The target is the protein component of ribonuclease P from Caulobacteraceae, part of the enzyme that trims the 5′ ends of precursor tRNAs.

Target sequence: MTRIERLTSRPQFLAAAKGMSEARGGVVVQRRDRGDGDPLIGVGFTATRKVGGAVIRNRAKRRLREAARLLIPELGRPGSDYVLIARMGTVDRAWPRLLDDVKWALTRLATPRPPRPDAPVGPSASPAP

The binding site spans helices, strands and loops of the target. It combines nonpolar residues, including Phe13, Leu14, Ala17, Val28 and Ile85, with basic ones, including Arg10, Arg49, Lys50 and Arg87. The binder is a 63-residue minibinder that meets this surface mainly through its first helix.

Starting design: NPRRRRLRRLTEAEQYEIFIEWVDMFYDAFEGAGLEATPEEVEQVREIFDEFVRRVNAAADAQ

All structures and binding outcomes here are computed, and none is measured. Each round makes a replacement in the baseline, meaning the best design so far, and is compared with it.

Q: What does E47A, in the binder's second helix, do?

A: Predicted affinity is about the same. Neither Glu47 nor the alanine keeps a steady contact with the target, which probably explains the tolerance. Elsewhere, binder Tyr27 loses its hydrogen bond to the backbone of target Ser21 at no evident cost. The baseline stays.

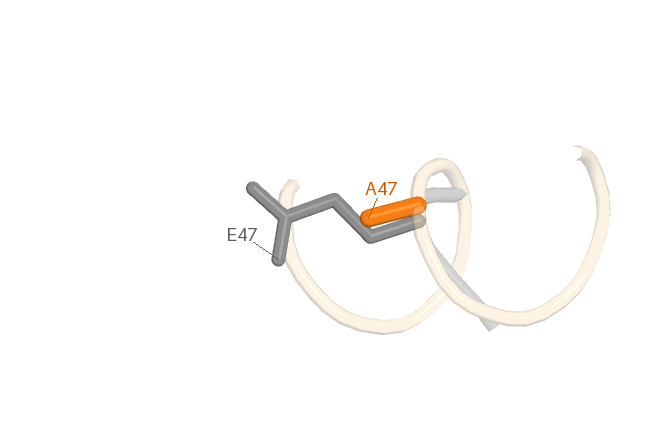
E47A, with no target residue near enough to draw; in the close-ups, the old side chain is gray, the new one orange and target residues blue. Each close-up shows one of several predicted models, with close polar atoms joined by dashes; a bond that most other predictions lack is treated as absent in the text.

Q: How does D24A, in the first helix, fare?

A: Predicted binding is far weaker. Asp24 rests against target Thr48 and forms salt bridges with Lys50 and Arg87. With alanine, the model cannot place the binder reliably. A methyl group cannot pair with these basic side chains, so the lost carboxylate is the likely cause. Asp24 is kept.

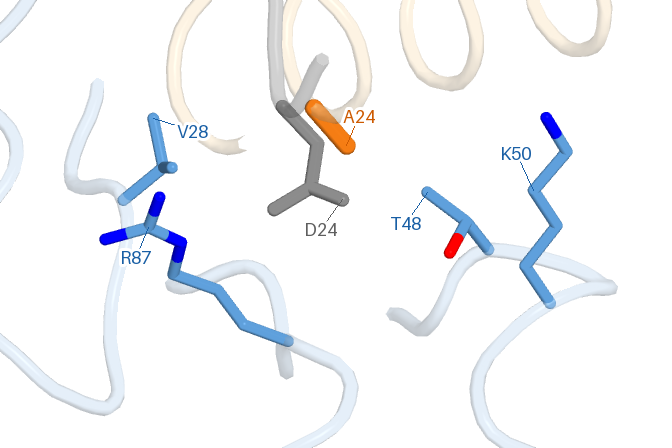
D24A beside target Val28, Thr48, Lys50 and Arg87.

Q: One turn along that helix, what comes of D28G?

A: It scores far below the baseline in the prediction. Asp28 only grazes target Arg87, yet the glycine variant has no dependable binding mode. So faint a contact hardly explains the drop. Glycine's flexibility may instead destabilize the helix that carries most of the interface. The replacement is dropped.

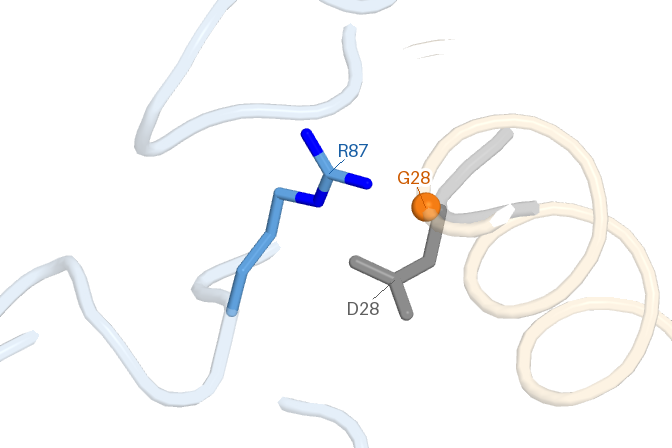
D28G with target Arg87.

Q: What follows from R46D, a charge reversal in the second helix?

A: Predicted affinity falls sharply. Binder Arg46 hydrogen-bonds to the backbone of target Ala17 and Gly19 and lies against Lys18. The aspartate variant's position on the target is uncertain. Aspartate is short and cannot donate hydrogen bonds to backbone carbonyls, so it probably cannot do arginine's job, even on a basic target. Arg46 remains.

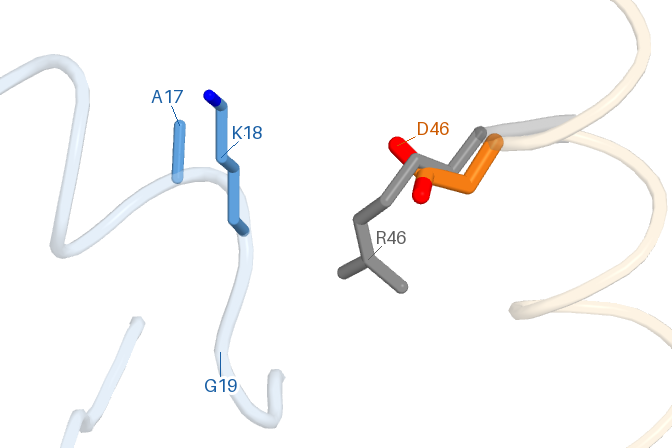
R46D, laid onto the earlier design's pose, with target Ala17, Lys18 and Gly19.

Q: How does the design respond to E17Q in the first helix?

A: Predicted binding is stronger. Glu17 only brushes target Ala47 and Arg49, whereas Gln17 packs against Arg49. Meanwhile, binder Glu21 gives up its hydrogen bond to the backbone of target Lys50. An acid might seem the natural partner for arginine, but Glu17 forms no salt bridge, and the neutral amide appears to settle against it better. E17Q joins the baseline.

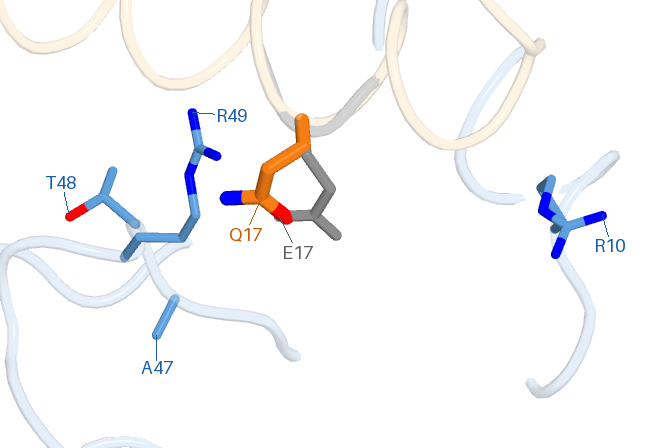
E17Q among target Arg10, Ala47, Thr48 and Arg49.

Q: What about Y16I, at the neighboring position?

A: This replacement is expected to hurt. Tyr16 nestles against target Phe13, Leu14, Ala17 and Thr46. Isoleucine keeps Phe13 and Leu14 and picks up Arg10, but loses Ala17 and Thr46. A new contact between binder Glu12 and target Pro11 does not make up the difference. The shorter, branched side chain probably cannot span the patch as tyrosine does, and Tyr16 stays.

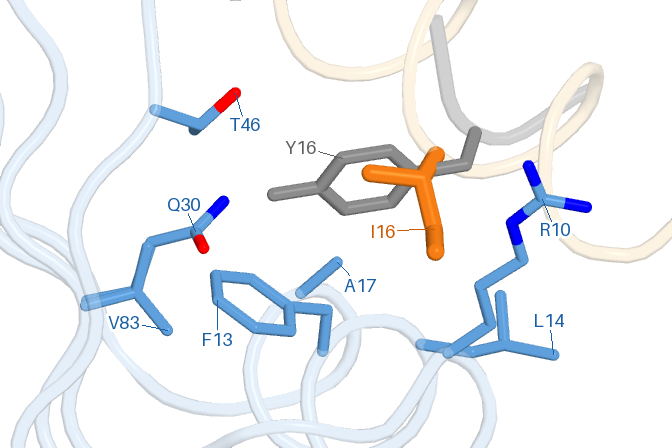
Y16I with target Arg10, Phe13, Leu14, Ala17, Gln30, Thr46 and Val83.

Q: Where does V23L, in the first helix, leave the design?

A: Predicted affinity rises. Val23 has only a glancing contact with target Val28. Leucine also comes near Ser21 and Gln30, though its contacts all remain light. Its extra reach may fill the space better, and leucine generally suits a helix better than valine does. V23L is carried forward.

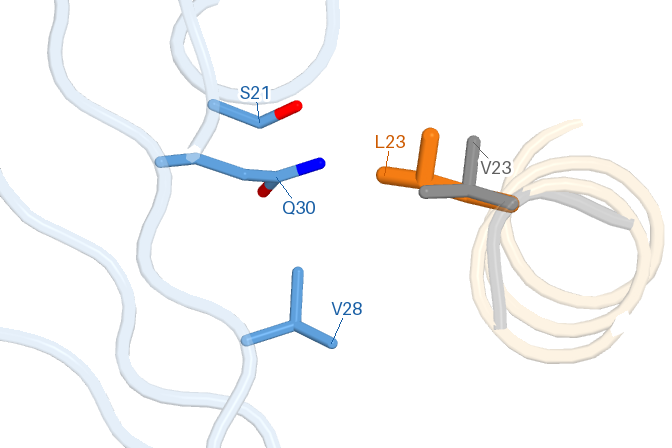
V23L facing target Ser21, Val28 and Gln30.

Q: Back at binder position 28, what does D28S do?

A: Serine is expected to help. Where aspartate merely skims target Arg87, Ser28 forms a hydrogen bond with it. Taken with the glycine result, this suggests that the position needs no negative charge but benefits from a small, well-placed polar group. The baseline now carries E17Q/V23L/D28S.

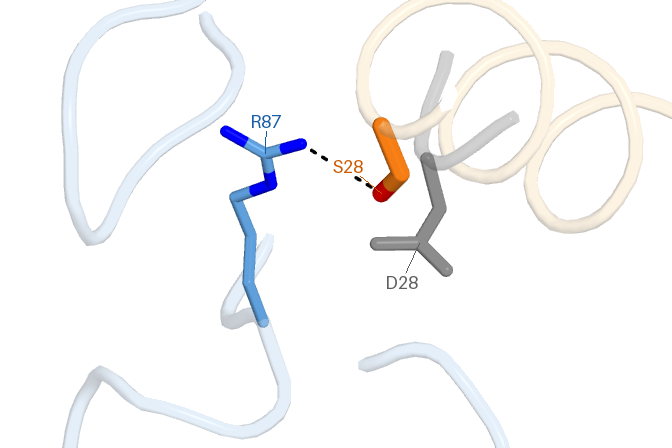
D28S next to target Arg87.

Q: What happens with Q17E, which restores the starting residue in this newer baseline?

A: Predicted binding is much weaker. The packing of Gln17 against target Arg49 gives way to glutamate's faint contacts with Ala47 and Arg49. Binder Glu21 regains its hydrogen bond to the Lys50 backbone, evidently without compensating. The preference for glutamine thus holds in both backgrounds, and Gln17 is retained.

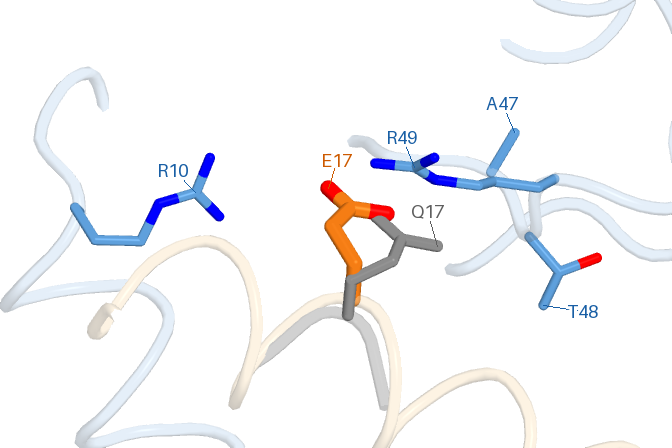
Q17E among target Arg10, Ala47, Thr48 and Arg49.

Q: How does Y16F, which removes a hydroxyl group, compare?

A: Predicted affinity drops steeply. Tyr16 covers target Phe13, Leu14, Ala17 and Thr46, while the phenylalanine variant cannot be docked with confidence. The hydroxyl may matter for fit or polarity, but it makes no identified hydrogen bond to the target. The contacts do not explain why so small a change fares so poorly. The baseline keeps tyrosine.

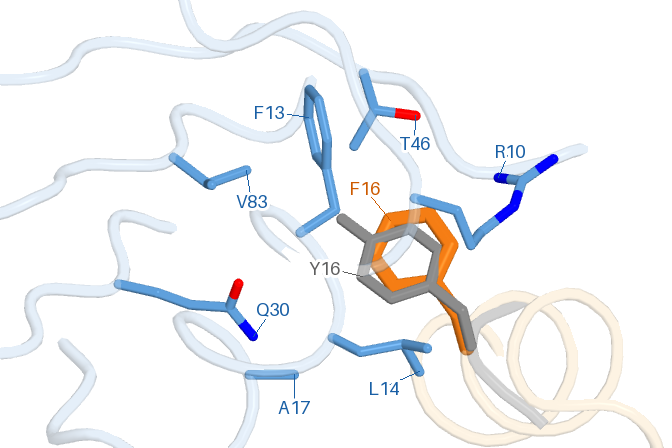
Y16F, laid onto the earlier design's pose, with target Arg10, Phe13, Leu14, Ala17, Gln30, Thr46 and Val83.

Q: What is the effect of A13D, early in the first helix?

A: It scores level with the baseline in the prediction. Ala13 sits against target Arg10, and aspartate keeps that contact while adding a salt bridge. Charged groups must shed some water to pair up, which may cancel the benefit. Ala13 stays.

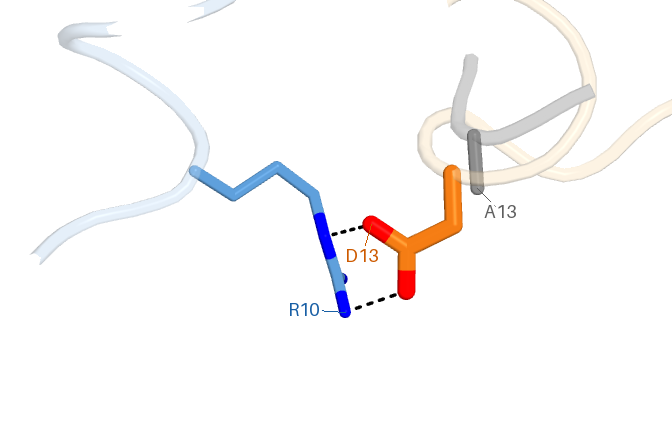
A13D with target Arg10.

Q: And E21M, in the middle of that helix?

A: Predicted binding is essentially unchanged. Glu21 packs against target Thr48 and Arg49 and hydrogen-bonds to the Arg49 backbone. Methionine loses that bond and only brushes Thr48 and Lys50. The glutamate's contacts seem to contribute less than their appearance suggests. The baseline is unaltered.

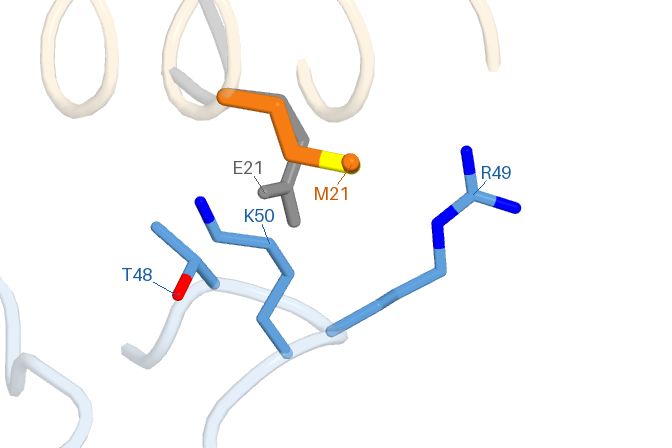
E21M near target Thr48, Arg49 and Lys50.

Q: What does the model make of I20A, one residue earlier?

A: It is expected to hurt badly. Binder Ile20 presses against Ile85 on a target strand, and with alanine no trustworthy pose emerges. Shrinking the side chain probably leaves a gap in the nonpolar part of the interface. Ile20 is kept.

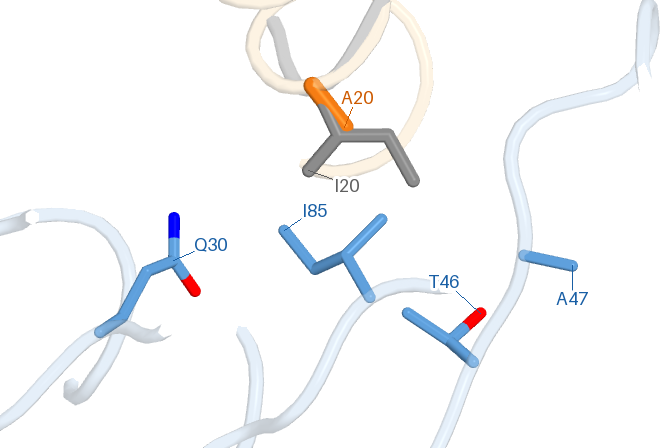
I20A, laid onto the earlier design's pose, with target Gln30, Thr46, Ala47 and Ile85.

Q: Returning to binder position 13, how does A13E fare?

A: Predicted affinity holds steady. Like alanine, glutamate lies against target Arg10, and like aspartate, it adds a salt bridge. Neither acid brings a clear gain, so this pairing appears to be worth little on balance. Alanine remains.

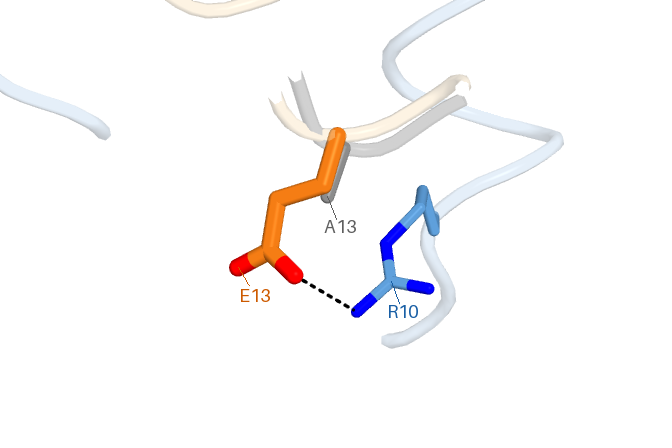
A13E with target Arg10.

Q: What does Y16V do in the first helix?

A: Predicted binding is far weaker. Tyrosine's contacts with target Phe13, Leu14, Ala17 and Thr46 disappear, valine finds no lasting partner, and the binder shifts on the target. Valine is probably too short for this patch, although the isoleucine and phenylalanine results show that size alone does not set the order. Tyr16 stays.

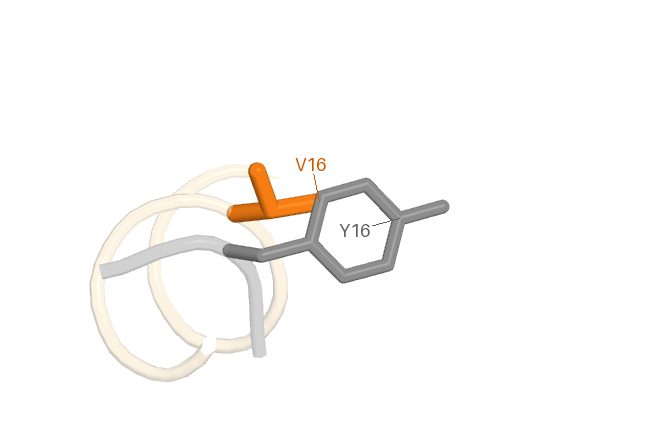
Y16V, with the old binder laid onto the new pose and no target residue near enough to draw.

Q: What comes of E21Q, which swaps an acid for an amide?

A: Predicted affinity barely moves. Glutamine only grazes target Thr48 and Arg49, losing glutamate's closer packing and its hydrogen bond to the Arg49 backbone. As with methionine, neither the charge nor the bond appears essential. The baseline keeps Glu21.

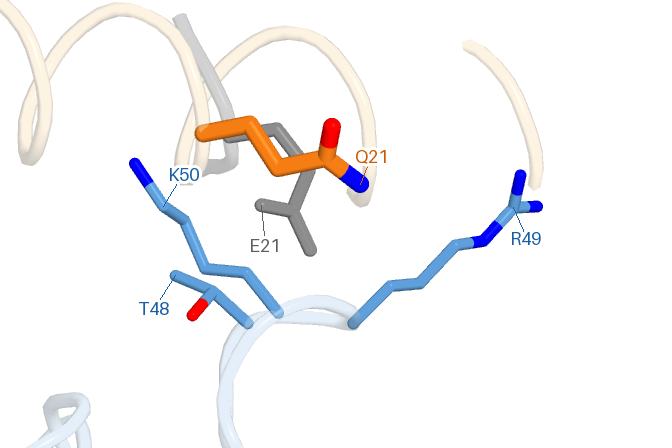
E21Q near target Thr48, Arg49 and Lys50.

The best design overall carries E17Q/V23L/D28S. Its interface is modelled with confidence, and its predicted binding is far stronger than that of the starting design.

Final design: NPRRRRLRRLTEAEQYQIFIEWLDMFYSAFEGAGLEATPEEVEQVREIFDEFVRRVNAAADAQ

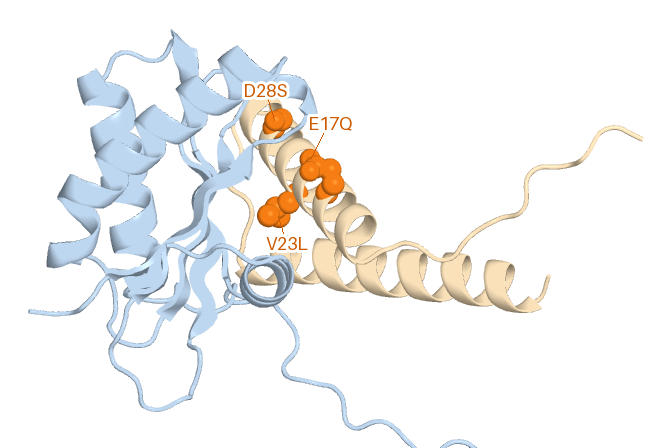
The whole final complex, with the target pale blue, the binder pale orange and the side chains that differ from the start as orange spheres.

The predictions favor a binder with tyrosine at position 16, across target Phe13, Leu14, Ala17 and Thr46, and a bulky nonpolar residue such as Ile20 against target Ile85. They also favor Asp24 paired with target Arg87, and Arg46 reaching the target backbone at Ala17. The gains come from neutral side chains: Gln17 against target Arg49, Leu23 near target Val28, and Ser28 bonded to target Arg87. Binder Tyr27, Glu31 and Glu36 also make contacts, but their importance is untested, while positions 13, 21 and 47 tolerate the replacements tried.

The models disfavor alanine at binder positions 20 and 24, glycine at 28, aspartate at 46, glutamate at 17, and isoleucine, valine or even phenylalanine at 16. Although this target is rich in basic residues, the predictions reward close fit and well-placed polar groups more than added negative charge.